# A nanobody against a Chloroflexota serine acetyltransferase

The site on this serine acetyltransferase from Chloroflexota posed a problem of mixed chemistry. Its strands and loops placed greasy side chains beside small alanines, polar groups and exposed backbone. A nanobody had to cover the nonpolar surface while finding partners for any polar atoms it shut off from water.

Target sequence: MIQVLRKLTRKMELYPLRLLLERSPSKAMIEKDIHRWILMHNRPMSGSSVPEKLAWLMYAMNLEEFRNVLFYRIGTPTKFLDRSLLSLCKTLFPPRGTLLLATSAIGPGLVIMHGFGTFVDAEKVGENCLIFQDVVIGCKNEKNDRPTIGNYVHISVGAKVLGNITIGDHAVIAANSVVTKDMPPNSLAVGIPARIIRNAGNRAEYVASGDIPA

Starting nanobody: QVQLVESGGGLVQAGGSLRLSCAVSGRISGIYLVGWFRQAPGKEREFVATIESMVGVTLYADSVKGRFTISRDTAKNMVFLQMNSLKIEDTALYYCAVSEGEISADSGQESRYKYWGQGTQVTVSS

Predicted starting complex, target first:
């Protein structure tokens, strides 16, 4: 009886969100996000439905940082019903208050690990990026010097990526590194200030993407 | 609670190849590094290579860059060190080690690594 009531409660709480998602123009992108989040949490759910994957992210893992990405994609709907559903969903599933996604152009498959104190204010973020907690991506000064982040970029805990710089595809930024210079594709940045190590980038992402580094 | 078992060591002629394996067992929560270190007789243990558990980024000592390749089989929880173009100075006891946390500036430092295997001997002859 208690387990049946818990199941019903979860279905009721998810229903406004599922309806909002079905109505969202960002539905296809959100589904790509869901797929990437399942993959990066190493869960064998390839045969599972989108609603099952969503329930896993929202309840079994209870990933507040996923809520931030989800609501970022939904944005600010124009229709009253959708705005009402969004308000209800944010009440049921509060996002992480210390995580801010301020970039207007973020490609599909953004995964945030933990996200405490992470501020993403880039000019653009490519697809399938992985960003940890205590990361700052933003201006070096007040003149709108925002980084451009490529595809499959991994930005580790505590990293700072600052200024009008380009971070190439498959770059990895090591924990607590400060990057203020361009990074070529397939490179690793380490230290304060960061030094760049070529041909040391994200190998798992290459296998998954089918690309082979130069 | 983390156990590491190295295998694949042996005697090989200079210019030859060997593949070391490290079986990692036990529970490691979060991101970690699996690294290889080596100790030649009368010398201090030195860093060889490390690989990060989530996205597989690697770091190599300058002395082995281009000759050694570290890789991982996530399904089997195994880490491998492919050693090519072996030199007499590569003769050492090779250790597998685990460090909790992400790749950082100190990932080549021995003190970073909390769990260690017993080592496997690699002997390169002329």
């Amino acid at each position: 009886m208690i387990q049946v009531l818990r199941k019903l409660t979860r279905k009721m709480e998810l229903y406004p969100l599922r309806l909002l998602l079905e109505r969202s123009p960002s539905k296809a992108m959100i589904e790509k996000d869901i797929h990437r989040w399942i993959l990066m949490h190493n869960r064998p759910m390839s045969g599972s439905s989108v609603p099952e994957k969503l329930a896993w992210l929202m309840y079994a893992m209870n990933l507040e940082e996923f809520r931030n990405v989800l609501f970022y994609r939904i944005g600010t709907p124009t229709k009253f019903l959708d705005r009402s559903l969004l308000s209800l969903c944010k009440t049921l599933f509060p996002p992480r208050g210390t995580l801010l996604l301020a970039t207007s152009a973020i490609g599909p498959g953004l995964v945030i690990m933990h996200g405490f104190g992470t501020f993403v204010d880039a000019e653009k973020v490519g697809e399938n990026c992985l960003i940890f907690q205590d990361v700052v991506i933003g201006c070096k000064n007040e003149k709108n010097d925002r980084p451009t982040i490529g595809n499959y970029v991994h930005i580790s805990v505590g990293a700072k990526v600052l200024g009008n710089i380009t971070i190439g595809d498959h770059a990895v930024i090591a924990a607590n590194s400060v990057v203020t210079k361009d990074m070529p594709p397939n490179s690793l940045a380490v230290g304060i200030p960061a030094r760049i190590i070529r041909n040391a980038g994200n190998r798992a992402e290459y296998v998954a993407s089918g690309d082979i580094p130069a | 609670q983390v156990q590491l078992v190295e295998s694949g060591g042996g005697l090989v002629q200079a210019g030859g190849s060997l593949r070391l394996s490290c079986a990692v067992s036990g529970r490691i929560s979060g991101i970690y590094l699996v690294g290889w270190f080596r100790q030649a007789p009368g010398k201090e243990r030195e860093f060889v290579a490390t690989i990060e558990s989530m996205v597989g980024v690697t770091l190599y000592a300058d002395s082995v860059k281009g000759r050694f390749t570290i890789s991982r089989d996530t399904a089997k929880n195994m880490v491998f060190l492919q050693m090519n173009s072996l030199k007499i100075e590569d003769t050492a006891l090779y250790y597998c080690a685990v460090s909790e946390g992400e790749i950082s500036a100190d990932s080549g430092q021995e003190s970073r690594y909390k769990y260690w295997g017993q080592g496997t001997q690699v002997t390169v002859s002329s």

Residues are numbered sequentially along each chain, without an antibody numbering scheme. All structures and outcomes here were computed, with each predicted complex judged at its interface, and none was measured.

At the start, the nanobody's I31 in CDR1 lay against target F132, while M54, V55 and V57 in CDR2 and E102 and I103 in CDR3 made the other main contacts. Every swap was made in the nanobody. Each variant was built on and compared with the reference, the best design up to that point.

## The hydrophobic patch and the CDR3 contacts

M54→I gave a much lower predicted affinity. The methionine had rested against target M40, M113, L130 and F132, and with isoleucine no reliable complex was found. Both side chains are hydrophobic, so shape was the likelier cause: a flexible, unbranched chain can settle among neighbors in ways that a β-branched one cannot.

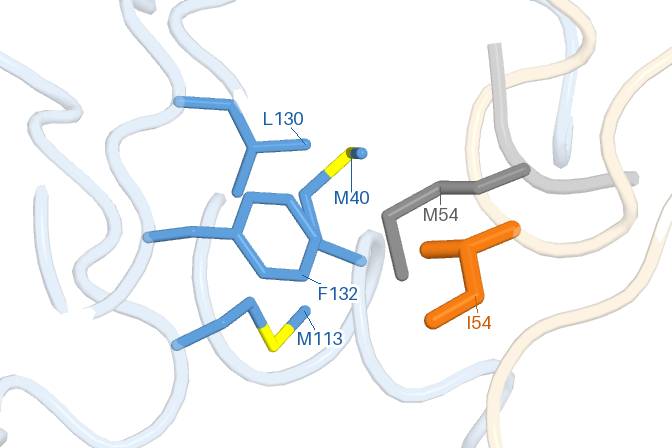
M54→I beside target M40, M113, L130 and F132, with the old side chain gray, the new one orange and target residues blue. The close-ups each come from a single predicted structure, whose polar contacts are dashed; the text goes by what most predictions agree on, which may be fewer bonds.

Predicted affinity also fell steeply with V57→F + E102→S. V57 had touched target V172 and L188, while E102 had lain against F132 and hydrogen-bonded to S156 and the backbone of V157. The variant's placement was uncertain. The ring may have been too large or the serine too short, and the pair could not separate these explanations.

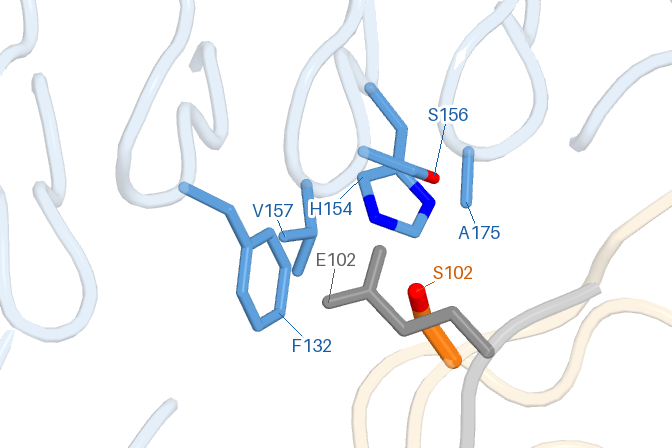
E102→S near target F132, S156 and V157.

For I103→Y + S104→L, predicted affinity was far lower. I103 had contacted target A174 and formed a backbone hydrogen bond with A175, while S104 only grazed A174, A175 and V190. No dependable binding mode emerged, possibly because extra bulk kept the two backbones apart.

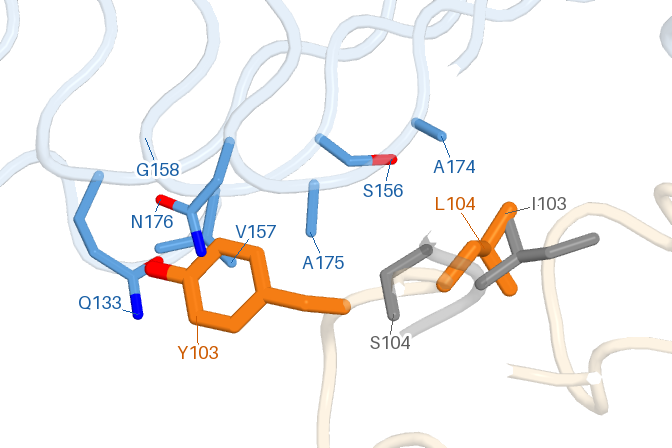
I103→Y + S104→L laid onto the earlier design's pose, near target A174, A175 and N176.

M54→Y + I103→F brought a large drop in predicted affinity. It put rigid rings in place of the methionine on the target's hydrophobic patch and the isoleucine beside target A174. The complex could not be modelled with confidence, and either ring might have fitted poorly.

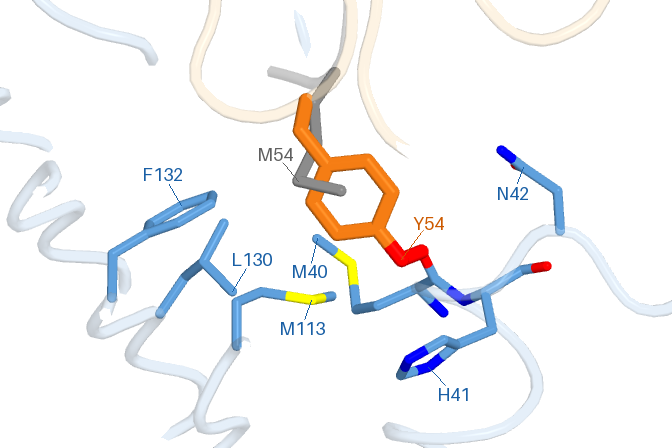
M54→Y among target M40, M113, L130 and F132.

With E102→F + I103→L, predicted affinity was higher. F102 gave up the glutamate's hydrogen bonds and lay against target F132, V157 and A175. L103 lost the contact with target A174 but kept the backbone bond to A175. Removing a charge from a partly nonpolar surface may have helped, as may leucine's shape, though neither swap could take the credit alone. Both were carried into the new reference.

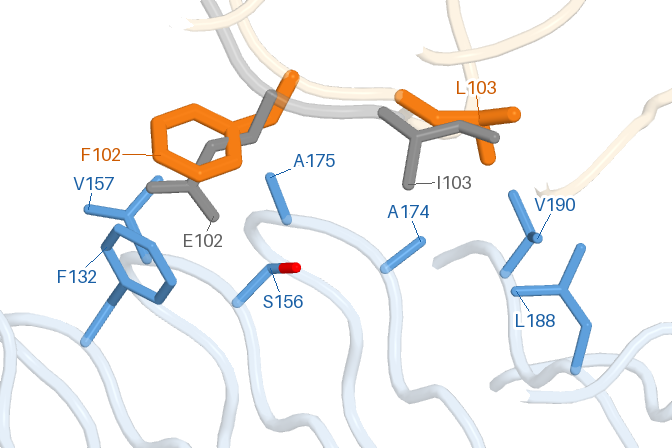
E102→F + I103→L near target F132, V157, A174 and A175.

L103→Y + S104→I left predicted affinity much lower. In the reference, L103 and S104 both met target A175, through a backbone bond and close contact respectively. The variant had no credible placement. As with the earlier enlargement of these two positions, crowding was a plausible cause.

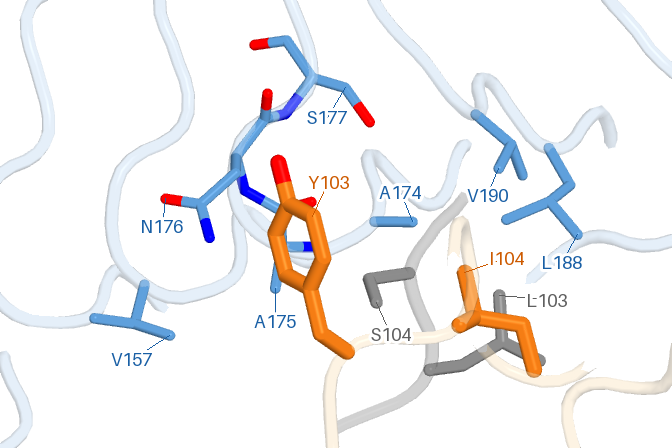
L103→Y + S104→I laid onto the earlier design's pose, near target A174, A175 and V190.

## The edges of the interface and the A175 backbone bond

S53→R lowered predicted affinity sharply. This CDR2 serine had no consistent target contact, yet replacing it left the complex unresolved. Lost contacts could not account for that; a long, charged side chain may instead have disturbed the loop that presented M54.

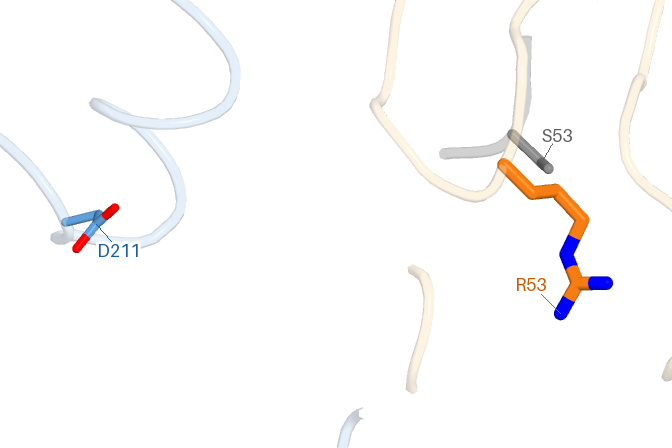
S53→R with target D211.

The pair S53→Q + L103→V also had a far lower predicted affinity. It lengthened the same serine and shortened the residue whose backbone bonded to target A175. Without a trustworthy structure, the loss could not be assigned to either swap.

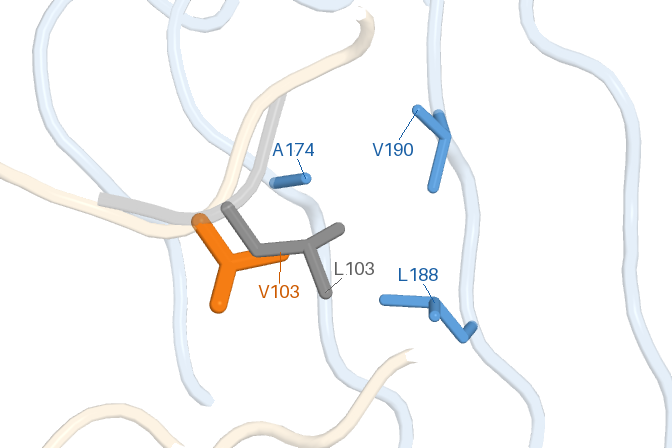
L103→V near target A174, L188 and V190.

Predicted affinity was essentially unchanged by Y32→A. Neither the tyrosine nor the alanine at this CDR1 position touched the target consistently. Although the nanobody shifted on the site, the ring appeared to contribute little, and the reference stayed as it was.

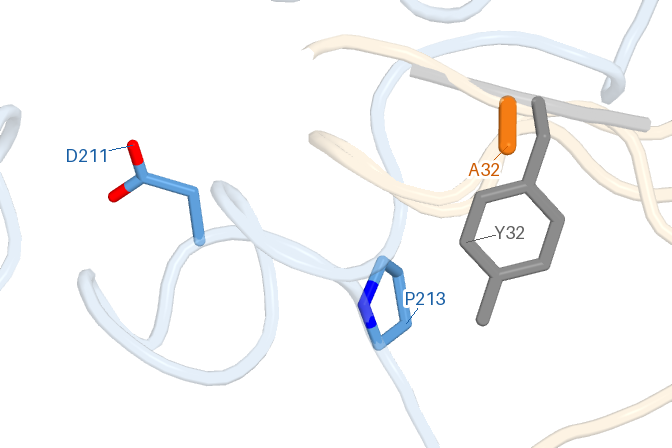
Y32→A with target D211 and P213.

L103→I, which restored the starting residue, gave a lower predicted affinity. Isoleucine kept the backbone bond to target A175 and added contacts with A174 and L188, but the nanobody's position shifted. Branching next to the backbone may have made the overall fit less favorable. This single swap favored leucine and showed that added contacts need not improve a design.

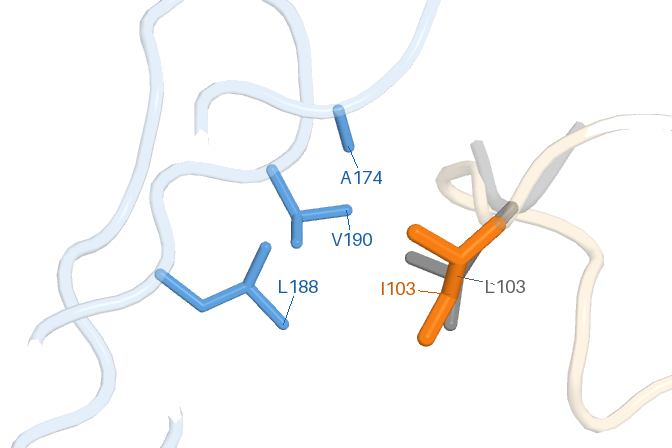
L103→I beside target A174, L188 and V190.

After I28→T, predicted affinity was lower. Neither residue at this CDR1 position made lasting contact with the target, but nanobody F102 lost its contact with target A175. The effect was presumably indirect, and the contacts did not reveal how it arose.

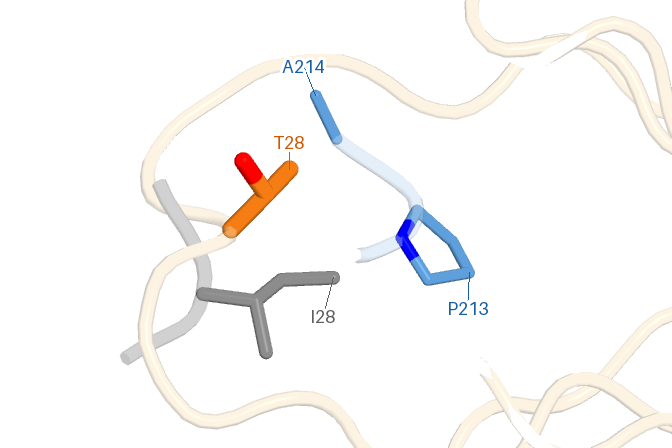
I28→T near target P213 and A214, with the old binder laid onto the new pose.

## CDR2 and the surface around H154 and V172

V57→G + L103→M made predicted affinity much lower. Glycine removed the side chain that had rested on target V172 and probably loosened CDR2, while methionine altered the residue bonded to target A175. No reliable arrangement was found, leaving each swap's share unknown.

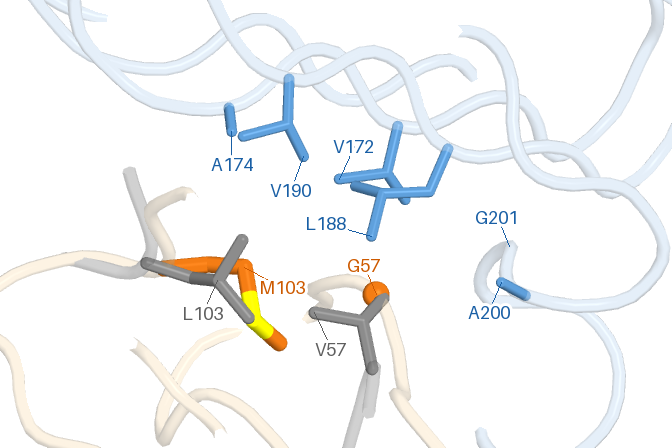
V57→G + L103→M near target V172, A174, L188 and V190.

Predicted affinity was far below the reference for S53→R + M54→I. S53 had made no regular contact, while M54 had lain against target L130 and F132. The complex was again poorly defined. Each swap had already been unfavorable alone, and there was no sign that they compensated for one another.

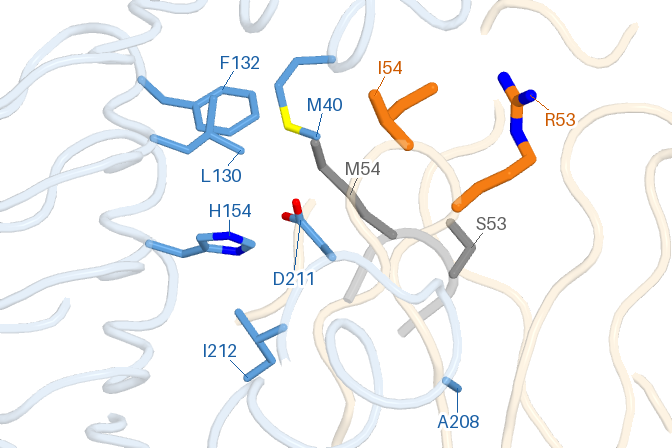
S53→R + M54→I with target L130, F132, H154 and D211.

V55→S + T58→R raised predicted affinity. S55 kept the valine's contact with target H154, and R58 brushed target A200 as well as L188, which the threonine had only skimmed. Elsewhere, nanobody V57 gained a contact with target G201, and F102 with target S156. A small polar residue may have suited the histidine, or the pair may have reseated the loop; their effects were not separated. Both swaps entered the reference.

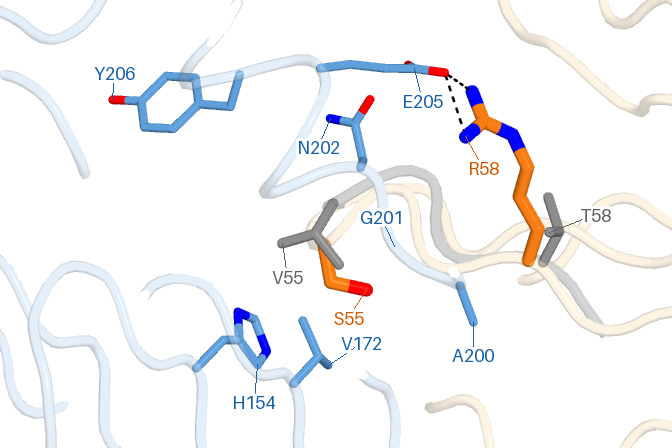
V55→S + T58→R near target H154, V172, A200 and G201.

With S55→Y + L103→F, predicted affinity fell a long way. Aromatic rings replaced the small residue against target H154 and the leucine bonded to target A175. The variant could not be placed with any certainty. Excess bulk at either position was a reasonable but unconfirmed explanation.

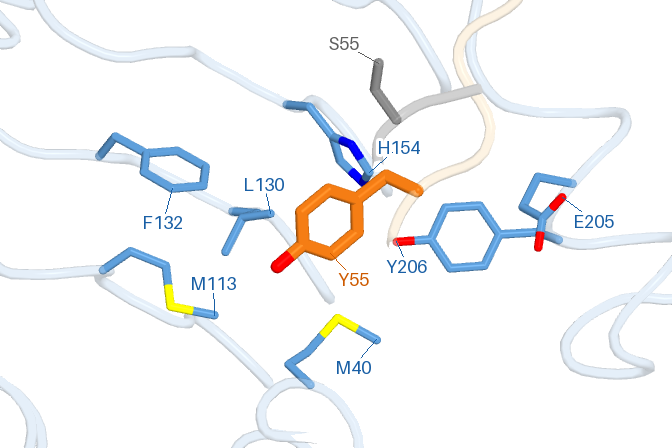
S55→Y near target L130, F132 and H154.

## CDR3 against S156 and V157

F102→Q gave a higher predicted affinity. The phenylalanine had lain against target F132, S156, V157 and A175. Glutamine kept the packing on F132 and S156 and formed hydrogen bonds to S156 and the backbone of V157, although nanobody M54 lost touch with target F132. The neutral amide probably satisfied polar groups that the ring could only cover, without the cost of burying glutamate's charge. This variant became the reference.

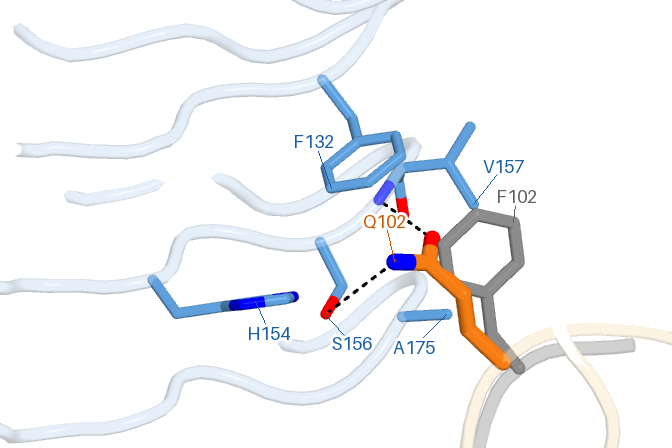
F102→Q beside target F132, S156 and V157.

R58→N + Q102→E had a much lower predicted affinity. N58 still skimmed target L188 but no longer reached A200. E102 lay against target F132, S156 and V157 without the glutamine's hydrogen bonds. The loss came even though nanobody R72 gained a salt bridge with target E205 and nanobody K65 no longer sat near the like-charged target R195. An unpartnered carboxylate could explain it, but glutamate had formed those bonds in the starting design, and the swap at 58 may have contributed.

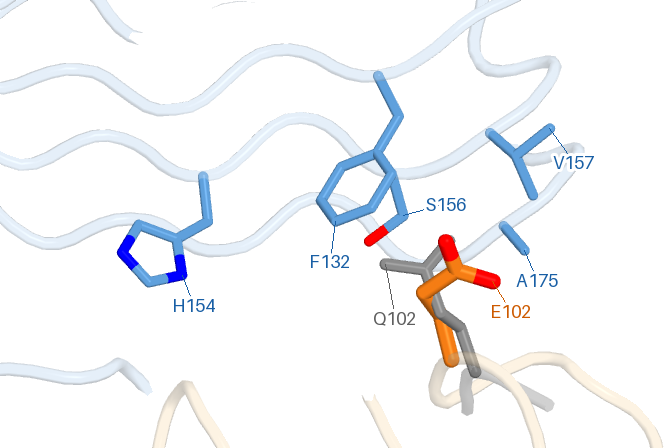
Q102→E beside target F132, S156 and V157.

For Q102→E + S104→P, predicted affinity was far lower, and no convincing complex emerged. The pair charged the side chain that had bonded to target S156 and V157 and replaced the serine against target A175. Proline restricts the backbone and lacks an amide hydrogen, so it may have distorted CDR3, but its effect was not isolated.

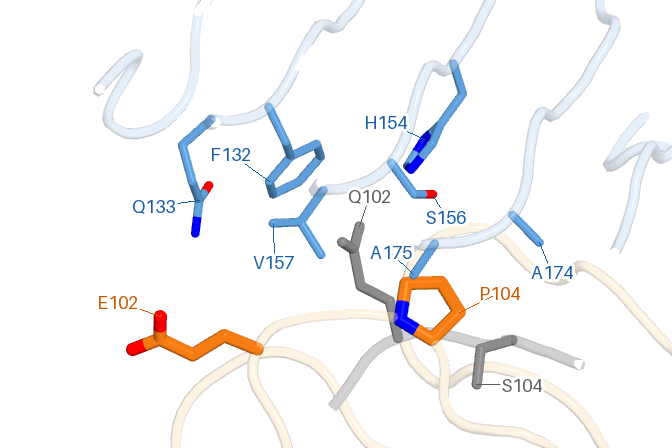
Q102→E + S104→P laid onto the earlier design's pose, near target S156, V157 and A175.

## The resulting design

The best design overall carried V55→S + T58→R + E102→Q + I103→L. Its predicted affinity was far higher than that of the starting nanobody, and its interface was modelled with confidence.

Final nanobody: QVQLVESGGGLVQAGGSLRLSCAVSGRISGIYLVGWFRQAPGKEREFVATIESMSGVRLYADSVKGRFTISRDTAKNMVFLQMNSLKIEDTALYYCAVSEGQLSADSGQESRYKYWGQGTQVTVSS

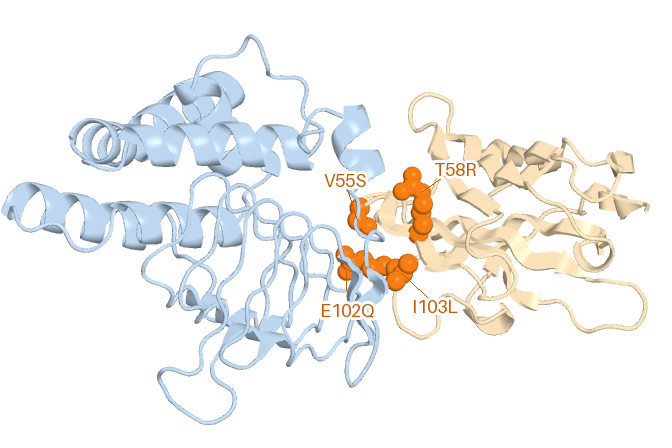
The whole final complex, with the target pale blue, the nanobody pale orange and side chains that differ from the start as orange spheres.

## What this target wants from a binder

In CDR3, the predictions favored a neutral hydrogen-bonding side chain at 102, where glutamine lay on target F132 and bonded to S156 and the V157 backbone. They preferred leucine to isoleucine at 103, with its backbone bonded to target A175 and its side chain on L188. A small serine remained at 104, against target A175.

In CDR2, they favored flexible methionine at 54 against target L130 and retained valine at 57 against target V172, L188 and G201. Serine at 55, beside target H154, and arginine at 58 were supported only as a pair. I31 in CDR1 stayed on target F132, though it was never varied.

The clearest swaps to avoid were M54→I, S53→R and, less severely, I28→T and L103→I; positions 53 and 28 mattered despite making no consistent target contact. The predictions also disfavored aromatic rings at 54, 55, 57 or 103, glycine at 57, a return to glutamate at 102, and bulk or proline at 104, although those warnings all came from paired swaps.